Mutating a nanobody against a RelE/ParE family toxin

The surface this nanobody covers at the outset is largely helical, with exposed hydrophobic side chains bordered by glutamates and an arginine. It belongs to a type II toxin-antitoxin system RelE/ParE family toxin from a Flavobacteriales bacterium. All structures and binding changes here are computed predictions, not measurements.

The target: MTLEVSTSARQRLLGIWKRIRDGSSVERAEKVEERLLLRANELLAEPLKGPPEPHLAELNEGHRFLLLGRYKIIYRIIGEVIHITDFFDTKQHPSRMRG

The starting nanobody, our first working design: QVQLVESGGGLVQAGGSLRLSCAASGFTISTYFAYWYRQAPGKEREWVAAIGPSGSTTRYADSVKGRFTISRDNAKNTVYLQMNSLKPEDTAVYYCNVNRLRVLYPPVDYWGQGTQVTVSA

In silico complex, binder last:
């Protein structure tokens, strides 16, 4: 199993990083980024750990999620690759979630 | 020349301890995420532990939680795996991996050659 973070998911994570930097500090932003990425790395040992994501169920593409605080890490498995598709802020409307 | 070199493997009896080291050369690991993986004969490589660039955030596979500790010393450009309460099922080649998944940097991925750990009953 390998883990890939999509371009879309990286852009979302950068947005989170910038918001925290601007509202707090670079040090805080880097810590949150680090925690999110390491949380996602748990999937390398347990790819099916996250439950199915209800807000993306109609896509029928097998999306799952992990929680870290207010954030969801959205992913799907294709072959031997875990694709992270979003770092979703649960304070946003679910229609903004990316699959 | 970019290199990761694992060391500290060997033969140990069940219940014993080993400390693995992963020394980086040709680059500075302080901005990299670091990982340990292992591969037993006839099995797929599996993730064991991860540590963030700062060293403050760690994650472990359930099979090693409470027994293994990942750490890093960025001044020595080195990542460690302390393995306690070793079991025969921990027998594998252990690989060090570093990558730069930080959103401000292009992704980079480097692997070591591996070090053998053998745990006898």
């Amino acid at each position: 199993m390998t883990l890939e973070v999509s371009t879309s998911a990286r852009q979302r994570l950068l947005g989170i990083w910038k918001r925290i930097r601007d509202g707090s500090s670079v040090e805080r932003a880097e810590k949150v980024e680090e925690r999110l990425l390491l949380r996602a790395n748990e999937l390398l040992a347990e790819p099916l750990k996250g439950p199915p994501e209800p807000h993306l169920a109609e896509l029928n593409e097998g999306h799952r999620f992990l929680l870290l605080g207010r954030y969801k890490i959205i992913y799907r498995i294709i072959g031997e690759v875990i694709h992270i598709t979003d770092f979703f802020d649960t304070k946003q409307h679910p229609s903004r979630m990316r699959g | 020349q970019v290199q990761l070199v694992e060391s500290g493997g060997g033969l140990v009896q069940a219940g014993g301890s080993l400390r693995l080291s992963c020394a980086a050369s040709g680059f500075t690991i302080s901005t990299y995420f670091a990982y340990w993986y292992r591969q037993a004969p006839g099995k797929e490589r599996e993730w064991v532990a991860a540590i963030g660039p700062s060293g403050s955030t760690t994650r472990y596979a359930d099979s090693v939680k409470g027994r293994f500790t990942i750490s890093r010393d960025n001044a020595k450009n080195t990542v460690y795996l302390q393995m306690n309460s070793l079991k025969p099922e921990d027998t594998a080649v252990y690989y060090c991996n570093v990558n730069r998944l930080r959103v401000l940097y292009p992704p980079v991925d480097y692997w070591g050659q591996g070090t053998q750990v053998t745990v006898s009953a």

Numbering runs sequentially along each chain, not by an antibody scheme. Mutated residues always belong to the nanobody, whose binding loops are CDR1, CDR2 and CDR3.

The first candidate has glycine in place of Ser54, proline in place of Thr57, glycine in place of Arg102 and glutamine in place of Val108. In CDR2, Ser54 hydrogen-bonds to the target's Glu34 and Thr57 rests on its Leu38. In CDR3, Arg102 forms salt bridges with the target's Glu30 and Glu33, while Val108 has no lasting partner. Claim: this candidate is predicted to outdo the working design. Agree or disagree? Disagree; predicted binding is worse, and no reliable pose emerges. Losing the arginine's charge pairing may contribute, though no mutation is tested alone.

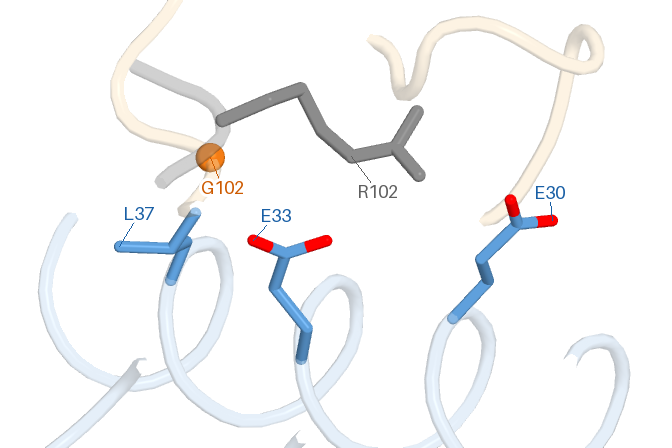
Glycine in place of Arg102 near the target's Glu30, Glu33 and Leu37, with the old side chain gray, the new residue orange and the target's residues blue. Each close-up shows one of several predicted models, with close polar atoms joined by dashes; only those that persist from model to model count as bonds in the text.

Take proline in place of Arg102, tyrosine in place of Leu104, methionine in place of Tyr105 and leucine in place of Pro107, all in CDR3. Besides Arg102's salt bridges, this stretch sets Leu104 against the target's Trp17, bonds Tyr105's backbone to its Arg10 and grazes that arginine with Pro107. Claim: predicted binding stays about equal. True or false? False; it is worse, with no dependable placement. Moving a proline within the loop may distort it.

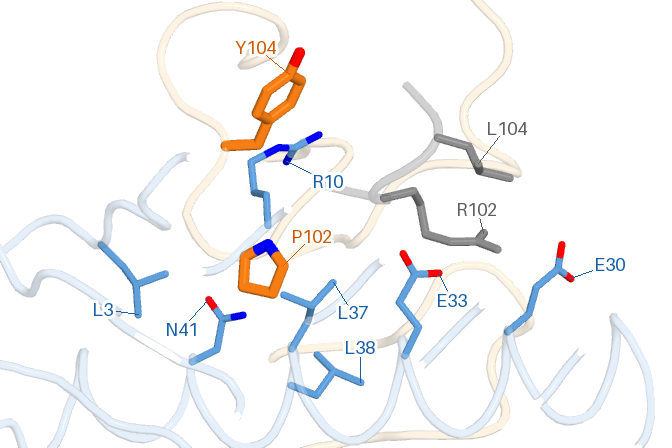
Proline in place of Arg102 and tyrosine in place of Leu104, overlaid on the earlier design's pose near the target's Arg10, Glu30, Glu33 and Leu37.

Consider glycine in place of Ser56, which skims the target's Lys31 and Glu34, and asparagine in place of Leu101, whose backbone bonds to the target's Arg10. Tighter or looser predicted binding? Tighter, and this becomes the working design. Asn101 hydrogen-bonds to Arg10 and Gly56 still skims Glu34. The nanobody's Thr57 gains a hydrogen bond to Glu34, while its Trp47 leaves the target's Leu44. Glycine may let CDR2 settle more easily, but the credit cannot be divided.

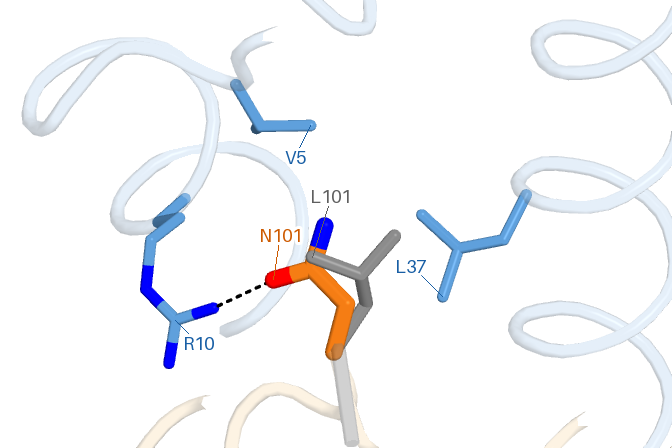
Asparagine in place of Leu101, beside the target's Val5, Arg10 and Leu37.

Now take glutamate in place of Ile51, serine in place of Thr57, lysine in place of Arg59 and phenylalanine in place of Val103. On the target, Ile51 brushes Leu38, Thr57 contacts Glu34 and Leu38, Arg59 pairs with Glu42, and Val103 nestles against Leu13, Leu14 and Trp17. Is modelled binding worse or better? Much worse, and the pose is uncertain. An aromatic ring may overfill the valine's space, and another negative charge may suit this acidic helix poorly.

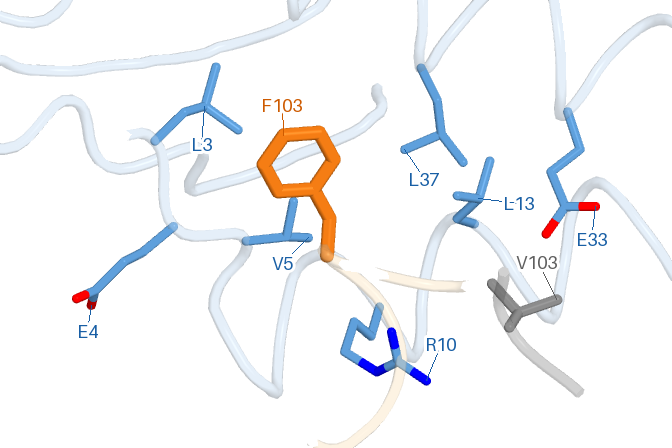
Phenylalanine in place of Val103, overlaid on the earlier design's pose near the target's Arg10, Leu13, Glu33 and Leu37.

Were the nanobody to carry threonine in place of Pro53, which lies against the target's Glu34, and arginine in place of Asp109, a CDR3 residue with no stable contact, how would it fare? Likely on par with the working design, which stays. Thr53's backbone bonds to Glu34 and the nanobody's Arg102 pairs with it too, but Ser54, Thr57 and Asn101 lose hydrogen bonds to the target. Arg109 finds no partner here. Gains and losses seem to cancel.

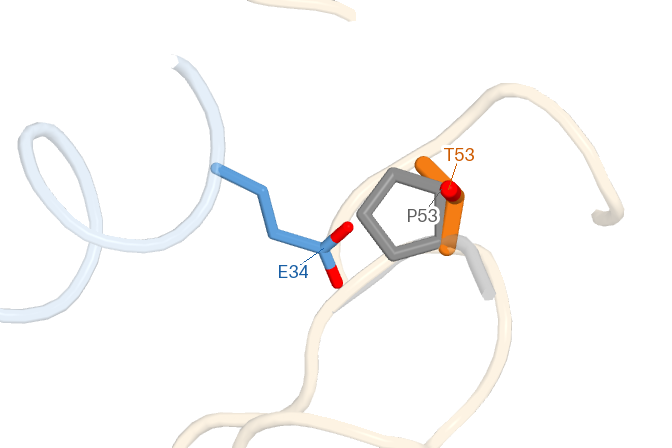
Threonine in place of Pro53, beside the target's Glu34.

Phe33 in CDR1 covers the target's Glu34, Leu37 and Leu38, and Arg102 pairs with its Glu30 and Glu33. Do valine in place of Phe33 and histidine in place of Arg102 affect predicted binding? They seem to: it weakens sharply, leaving no trustworthy pose. Valine would cover less hydrophobic surface, and histidine is shorter than arginine and mostly uncharged, so either could be responsible.

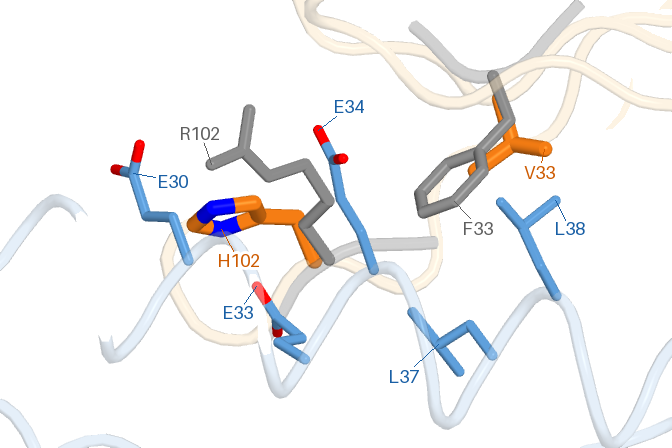
Histidine in place of Arg102 and valine in place of Phe33, with the target's Glu30, Glu33, Glu34, Leu37 and Leu38.

Another candidate has glycine in place of Ser54, proline in place of Thr57, leucine in place of Asn101 and proline in place of Val108. Ser54 and Thr57 hydrogen-bond to the target's Glu34, Asn101 to its Arg10, and Val108 makes no regular contact. Claim: predicted binding improves. Agree or disagree? Disagree; it is far worse, without a convincing pose. The new prolines may strain their loops, and CDR2 gives up hydroxyl groups facing Glu34.

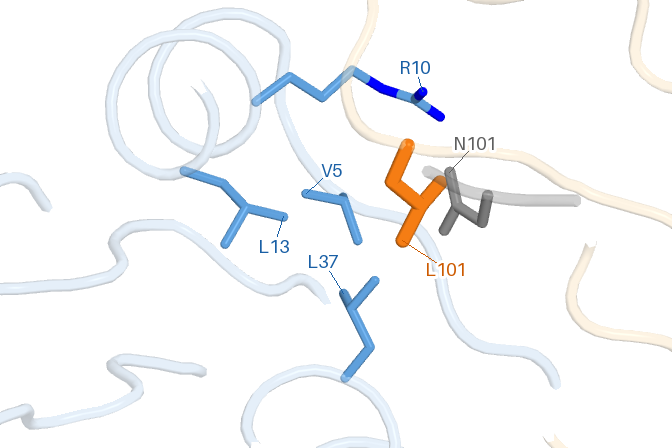
Leucine in place of Asn101, among the target's Val5, Arg10, Leu13 and Leu37.

Try proline in place of Ala34, a CDR1 residue with no steady hold on the target, and leucine in place of Asn101, the partner of the target's Arg10. Claim: the two designs are expected to bind about equally. True or false? False; the candidate is predicted to be much worse and cannot be placed reliably. The contacts do not explain this, especially as the starting nanobody also carries Leu101.

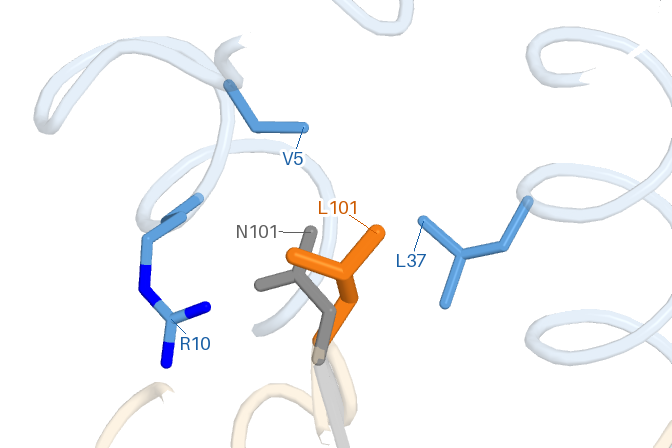
Leucine in place of Asn101, near the target's Val5, Arg10 and Leu37.

Suppose we put leucine in place of Ala50, arginine in place of Pro53, tyrosine in place of Arg102 and glutamine in place of Tyr105. On the target, Ala50 grazes Leu38 and Asn41, Pro53 meets Glu34, Arg102 pairs with Glu30 and Glu33, and Tyr105's backbone bonds to Arg10. Tighter or looser in the model? Far looser, with no settled pose. Tyrosine cannot form the arginine's salt bridges, and larger CDR2 side chains may crowd the helix.

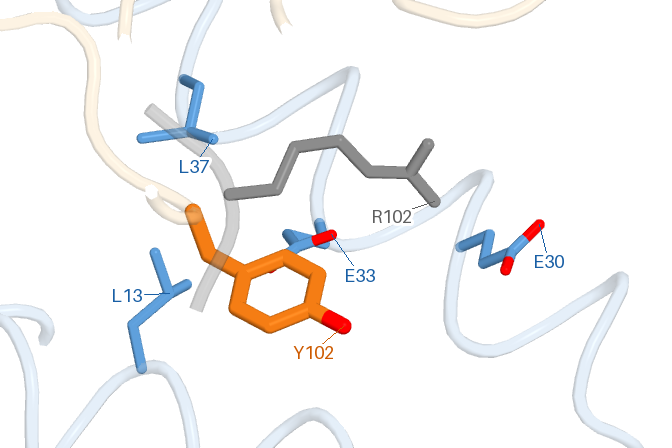
Tyrosine in place of Arg102, with the target's Leu13, Glu30, Glu33 and Leu37.

Asn101 hydrogen-bonds to the target's Arg10, and Asp109 has no consistent partner. Is predicted binding worse or better with leucine in place of Asn101 and arginine in place of Asp109? Better, and both mutations enter the working design. Leu101 lies against the target's Val5 and Leu37, its backbone bonding to Arg10. Arg109 forms a salt bridge with the target's Glu4 and a hydrogen bond to its Leu3 backbone. The nanobody's framework Tyr37 reaches the target's Met1 and Thr2, and its Tyr35 meets Leu44, though Phe33 and Thr57 let go of Glu34. Neither mutation helped in its earlier combinations, so they may cooperate to engage the target's N-terminal strand.

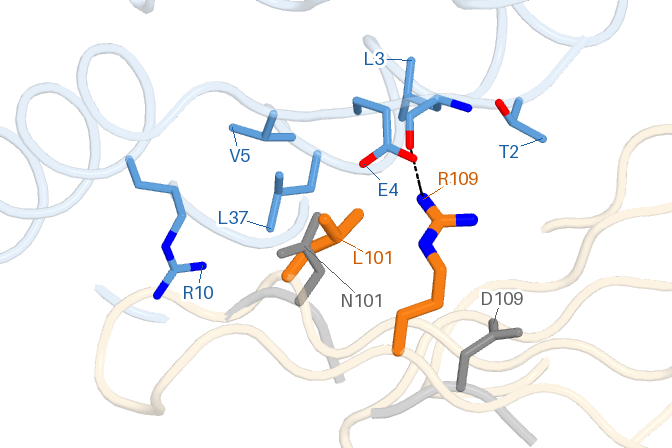
Leucine in place of Asn101 and arginine in place of Asp109, with the target's Thr2, Leu3, Glu4, Val5, Arg10 and Leu37.

Val103 fits against the target's Leu13, Leu14 and Trp17, and Pro107 leans on its Arg10. How would a candidate with tryptophan in place of Val103 and tyrosine in place of Pro107 fare? Likely far worse, and its pose is unresolved. Both aromatic replacements tried at position 103 accompany large predicted losses, suggesting limited room, though neither comes alone.

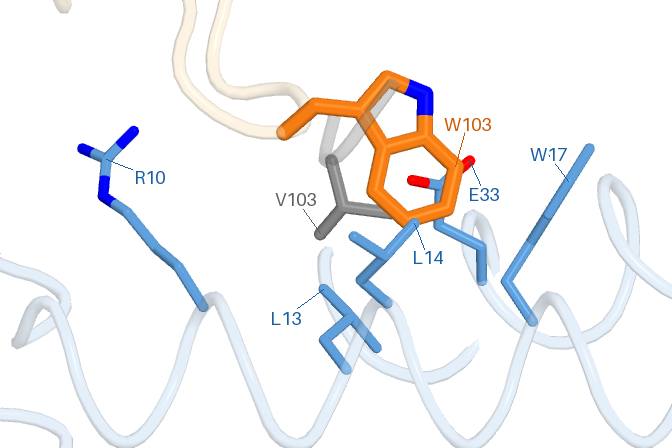
Tryptophan in place of Val103, among the target's Arg10, Leu13, Leu14, Trp17 and Glu33.

Arg59 forms a salt bridge with the target's Glu42, and Leu101 touches its Val5 and Leu37. Do lysine in place of Arg59 and valine in place of Leu101 change modelled binding? Apparently so: it weakens. Lys59 touches Glu42 without the salt bridge, and Val101 keeps Leu37 but misses Val5. Shorter reach at either position could account for this.

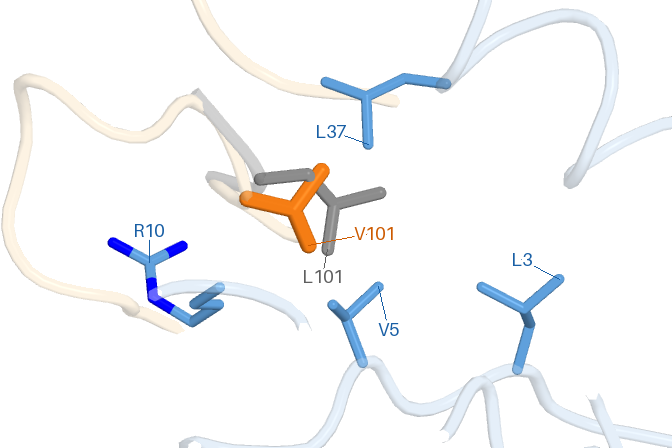
Valine in place of Leu101, near the target's Leu3, Val5, Arg10 and Leu37.

The next candidate has aspartate in place of Leu101, the neighbor of the target's Val5 and Leu37, and isoleucine in place of Pro107, which rests on its Arg10. Claim: it is the better predicted binder. Agree or disagree? Disagree; it is worse. Asp101 gains a salt bridge with Arg10 and Ile107 keeps the proline's contact, but the packing against Val5 and Leu37 disappears, and the nanobody's Tyr37 loses the target's N-terminus. A charge probably compensates poorly for that packing.

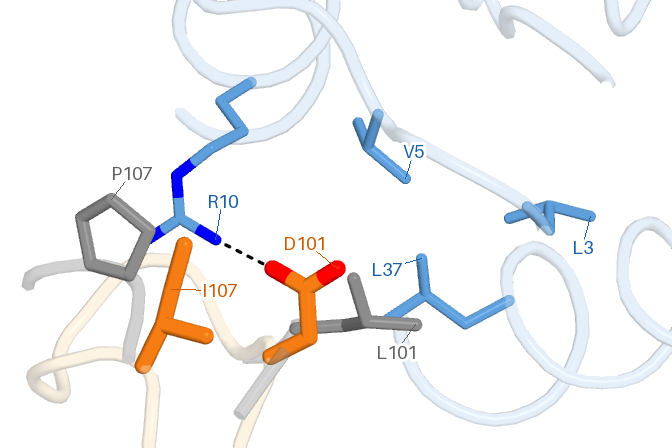
Aspartate in place of Leu101 and isoleucine in place of Pro107, with the target's Leu3, Val5, Arg10 and Leu37.

Consider threonine in place of Pro53, aspartate in place of Thr57, threonine in place of Arg59 and glutamate in place of Pro106. On the target, Pro53 now only brushes Glu34, Thr57 rests on Leu38, Arg59 pairs with Glu42, and Pro106 grazes Arg10. Claim: predicted binding is about unchanged. True or false? False; it is better, and all four mutations carry forward. Thr53 presses against Glu34 and hydrogen-bonds to it through backbone and side chain. Asp57 keeps Leu38, Thr59 merely skims the target's Asn41, and Glu106 has no fixed partner. The hold on Glu34 may outweigh the lost salt bridge, although Thr53 brought no gain in its earlier pairing.

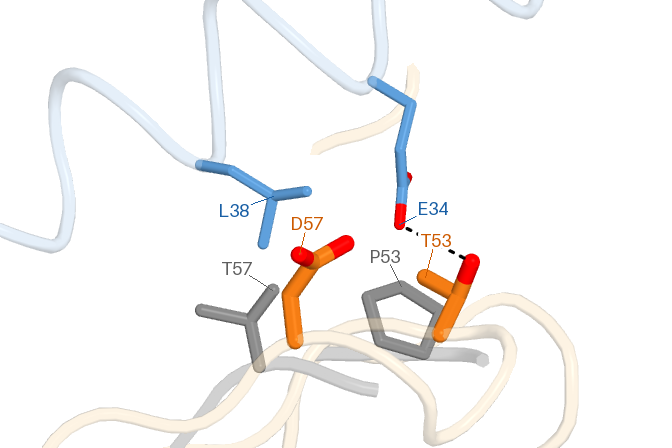
Threonine in place of Pro53 and aspartate in place of Thr57, beside the target's Glu34 and Leu38.

Asp57 lies on the target's Leu38, and Leu101 on its Leu37. Is predicted binding tighter or looser with glutamate in place of Asp57 and phenylalanine in place of Leu101? Looser. Glu57 retains Leu38, and Phe101 reaches the target's Leu3 and Val5 as well as Leu37. These contacts do not explain the loss; touching more of the target need not mean fitting it better.

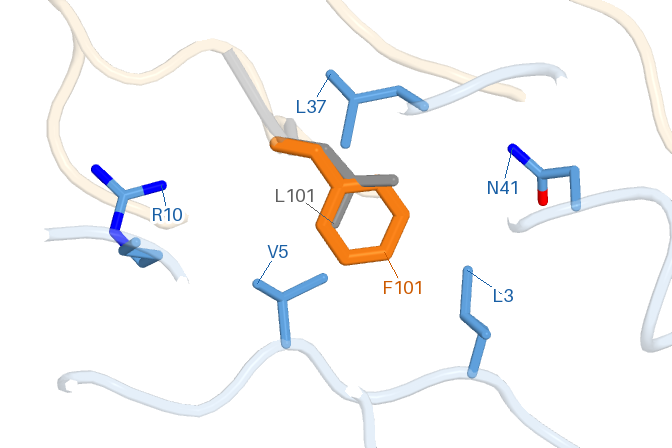
Phenylalanine in place of Leu101, among the target's Leu3, Val5, Arg10, Leu37 and Asn41.

Take histidine in place of Tyr35, leucine in place of Ser54, serine in place of Thr59 and valine in place of Tyr105. In CDR1, Tyr35 hydrogen-bonds to the target's Asn41 and lies against its Leu44. Ser54 and Thr59 skim the target's Glu34 and Asn41 respectively, and Tyr105's backbone bonds to its Arg10. Is binding expected to be worse or better? Much worse. His35 touches Asn41 but loses the hydrogen bond and Leu44, while the nanobody's Tyr37 releases the N-terminus and its Asp57 and Asp62 sit near target glutamates. Leu54 and Ser59 make only glancing contact, and Val105 keeps the backbone bond. Histidine's shorter reach is a plausible, though unisolated, cause.

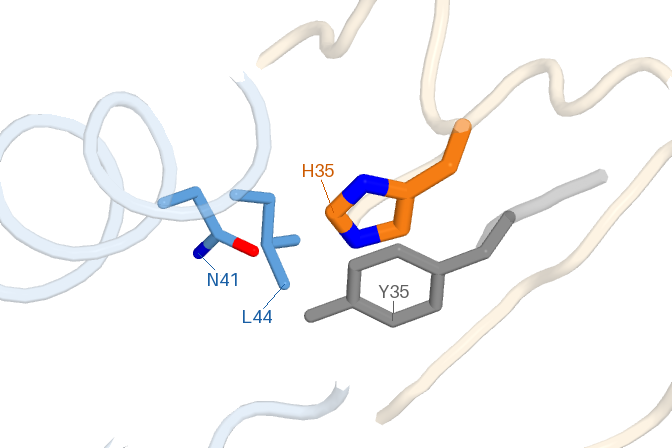
Histidine in place of Tyr35, beside the target's Asn41 and Leu44.

Were the nanobody to carry proline in place of Ala34, which has no lasting target contact, and asparagine in place of Ser54, which grazes the target's Glu34, how would it compare? Likely about level, so the working design stays. Neither new residue does more than the old, although the nanobody's Asp57 comes near the like-charged Glu34. Proline is evidently tolerated here, so it cannot simply be blamed for the earlier loss.

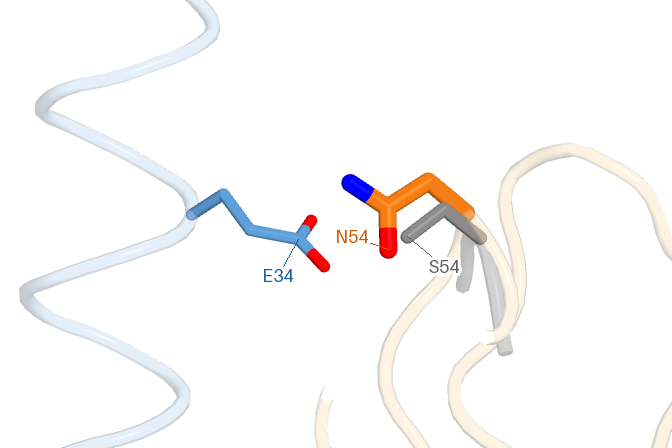
Asparagine in place of Ser54, near the target's Glu34.

Phe33 spreads over the target's Glu34, Leu37 and Leu38, and Asp57 also meets Leu38. Do proline in place of Phe33 and isoleucine in place of Asp57 affect predicted binding? They seem to: it falls steeply, and no credible pose remains. As with valine, a small residue at position 33 probably leaves the target's leucines uncovered, though the accompanying mutation may contribute.

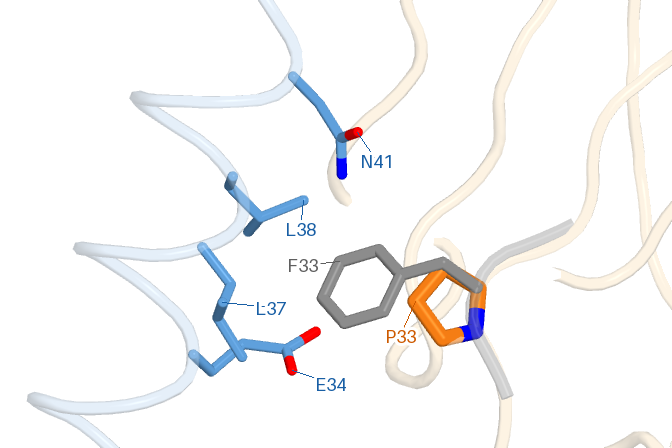
Proline in place of Phe33, overlaid on the earlier design's pose by the target's Glu34, Leu37, Leu38 and Asn41.

The best design overall is the working design with Thr53, Gly56, Asp57, Thr59, Glu106 and Arg109 as its differences from the start. It is predicted to bind far better than the starting nanobody, with a confidently modelled interface.

Its sequence: QVQLVESGGGLVQAGGSLRLSCAASGFTISTYFAYWYRQAPGKEREWVAAIGTSGGDTTYADSVKGRFTISRDNAKNTVYLQMNSLKPEDTAVYYCNVNRLRVLYEPVRYWGQGTQVTVSA

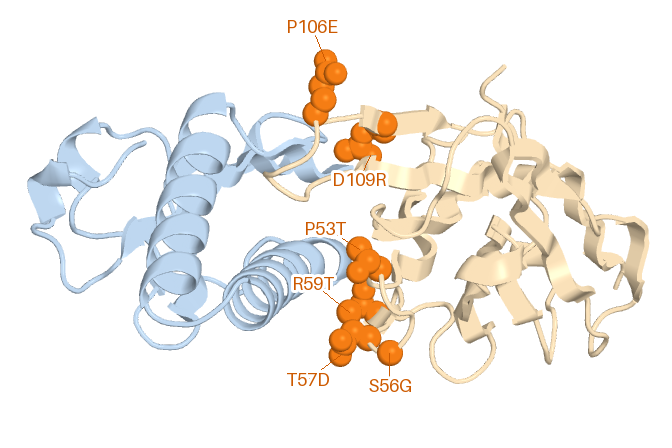
The whole final complex, with the target pale blue, the nanobody pale orange and the side chains that differ from the start as orange spheres.

For this target, the predictions favor hydrophobic side chains of matched size at the center: the nanobody's Phe33 over the target's Leu37 and Leu38, its Val103 against Leu13, Leu14 and Trp17, and its Leu104 on Trp17. At position 101 they favor leucine once Arg109 is present. Around this core they favor Arg102 paired with the target's Glu33, Arg109 with its Glu4, Thr53 bonded to its Glu34, and Tyr35 bonded to its Asn41. The nanobody's Tyr37 and Trp47 cover the edges, while the CDR3 backbone holds the target's Arg10. The salt bridge to the target's Glu42 appears dispensable. Bearing in mind that every mutation comes with others, the predictions argue against shrinking Phe33 or Tyr35, replacing Arg102, putting an aromatic ring at position 103, or trading Leu101's packing for a charge.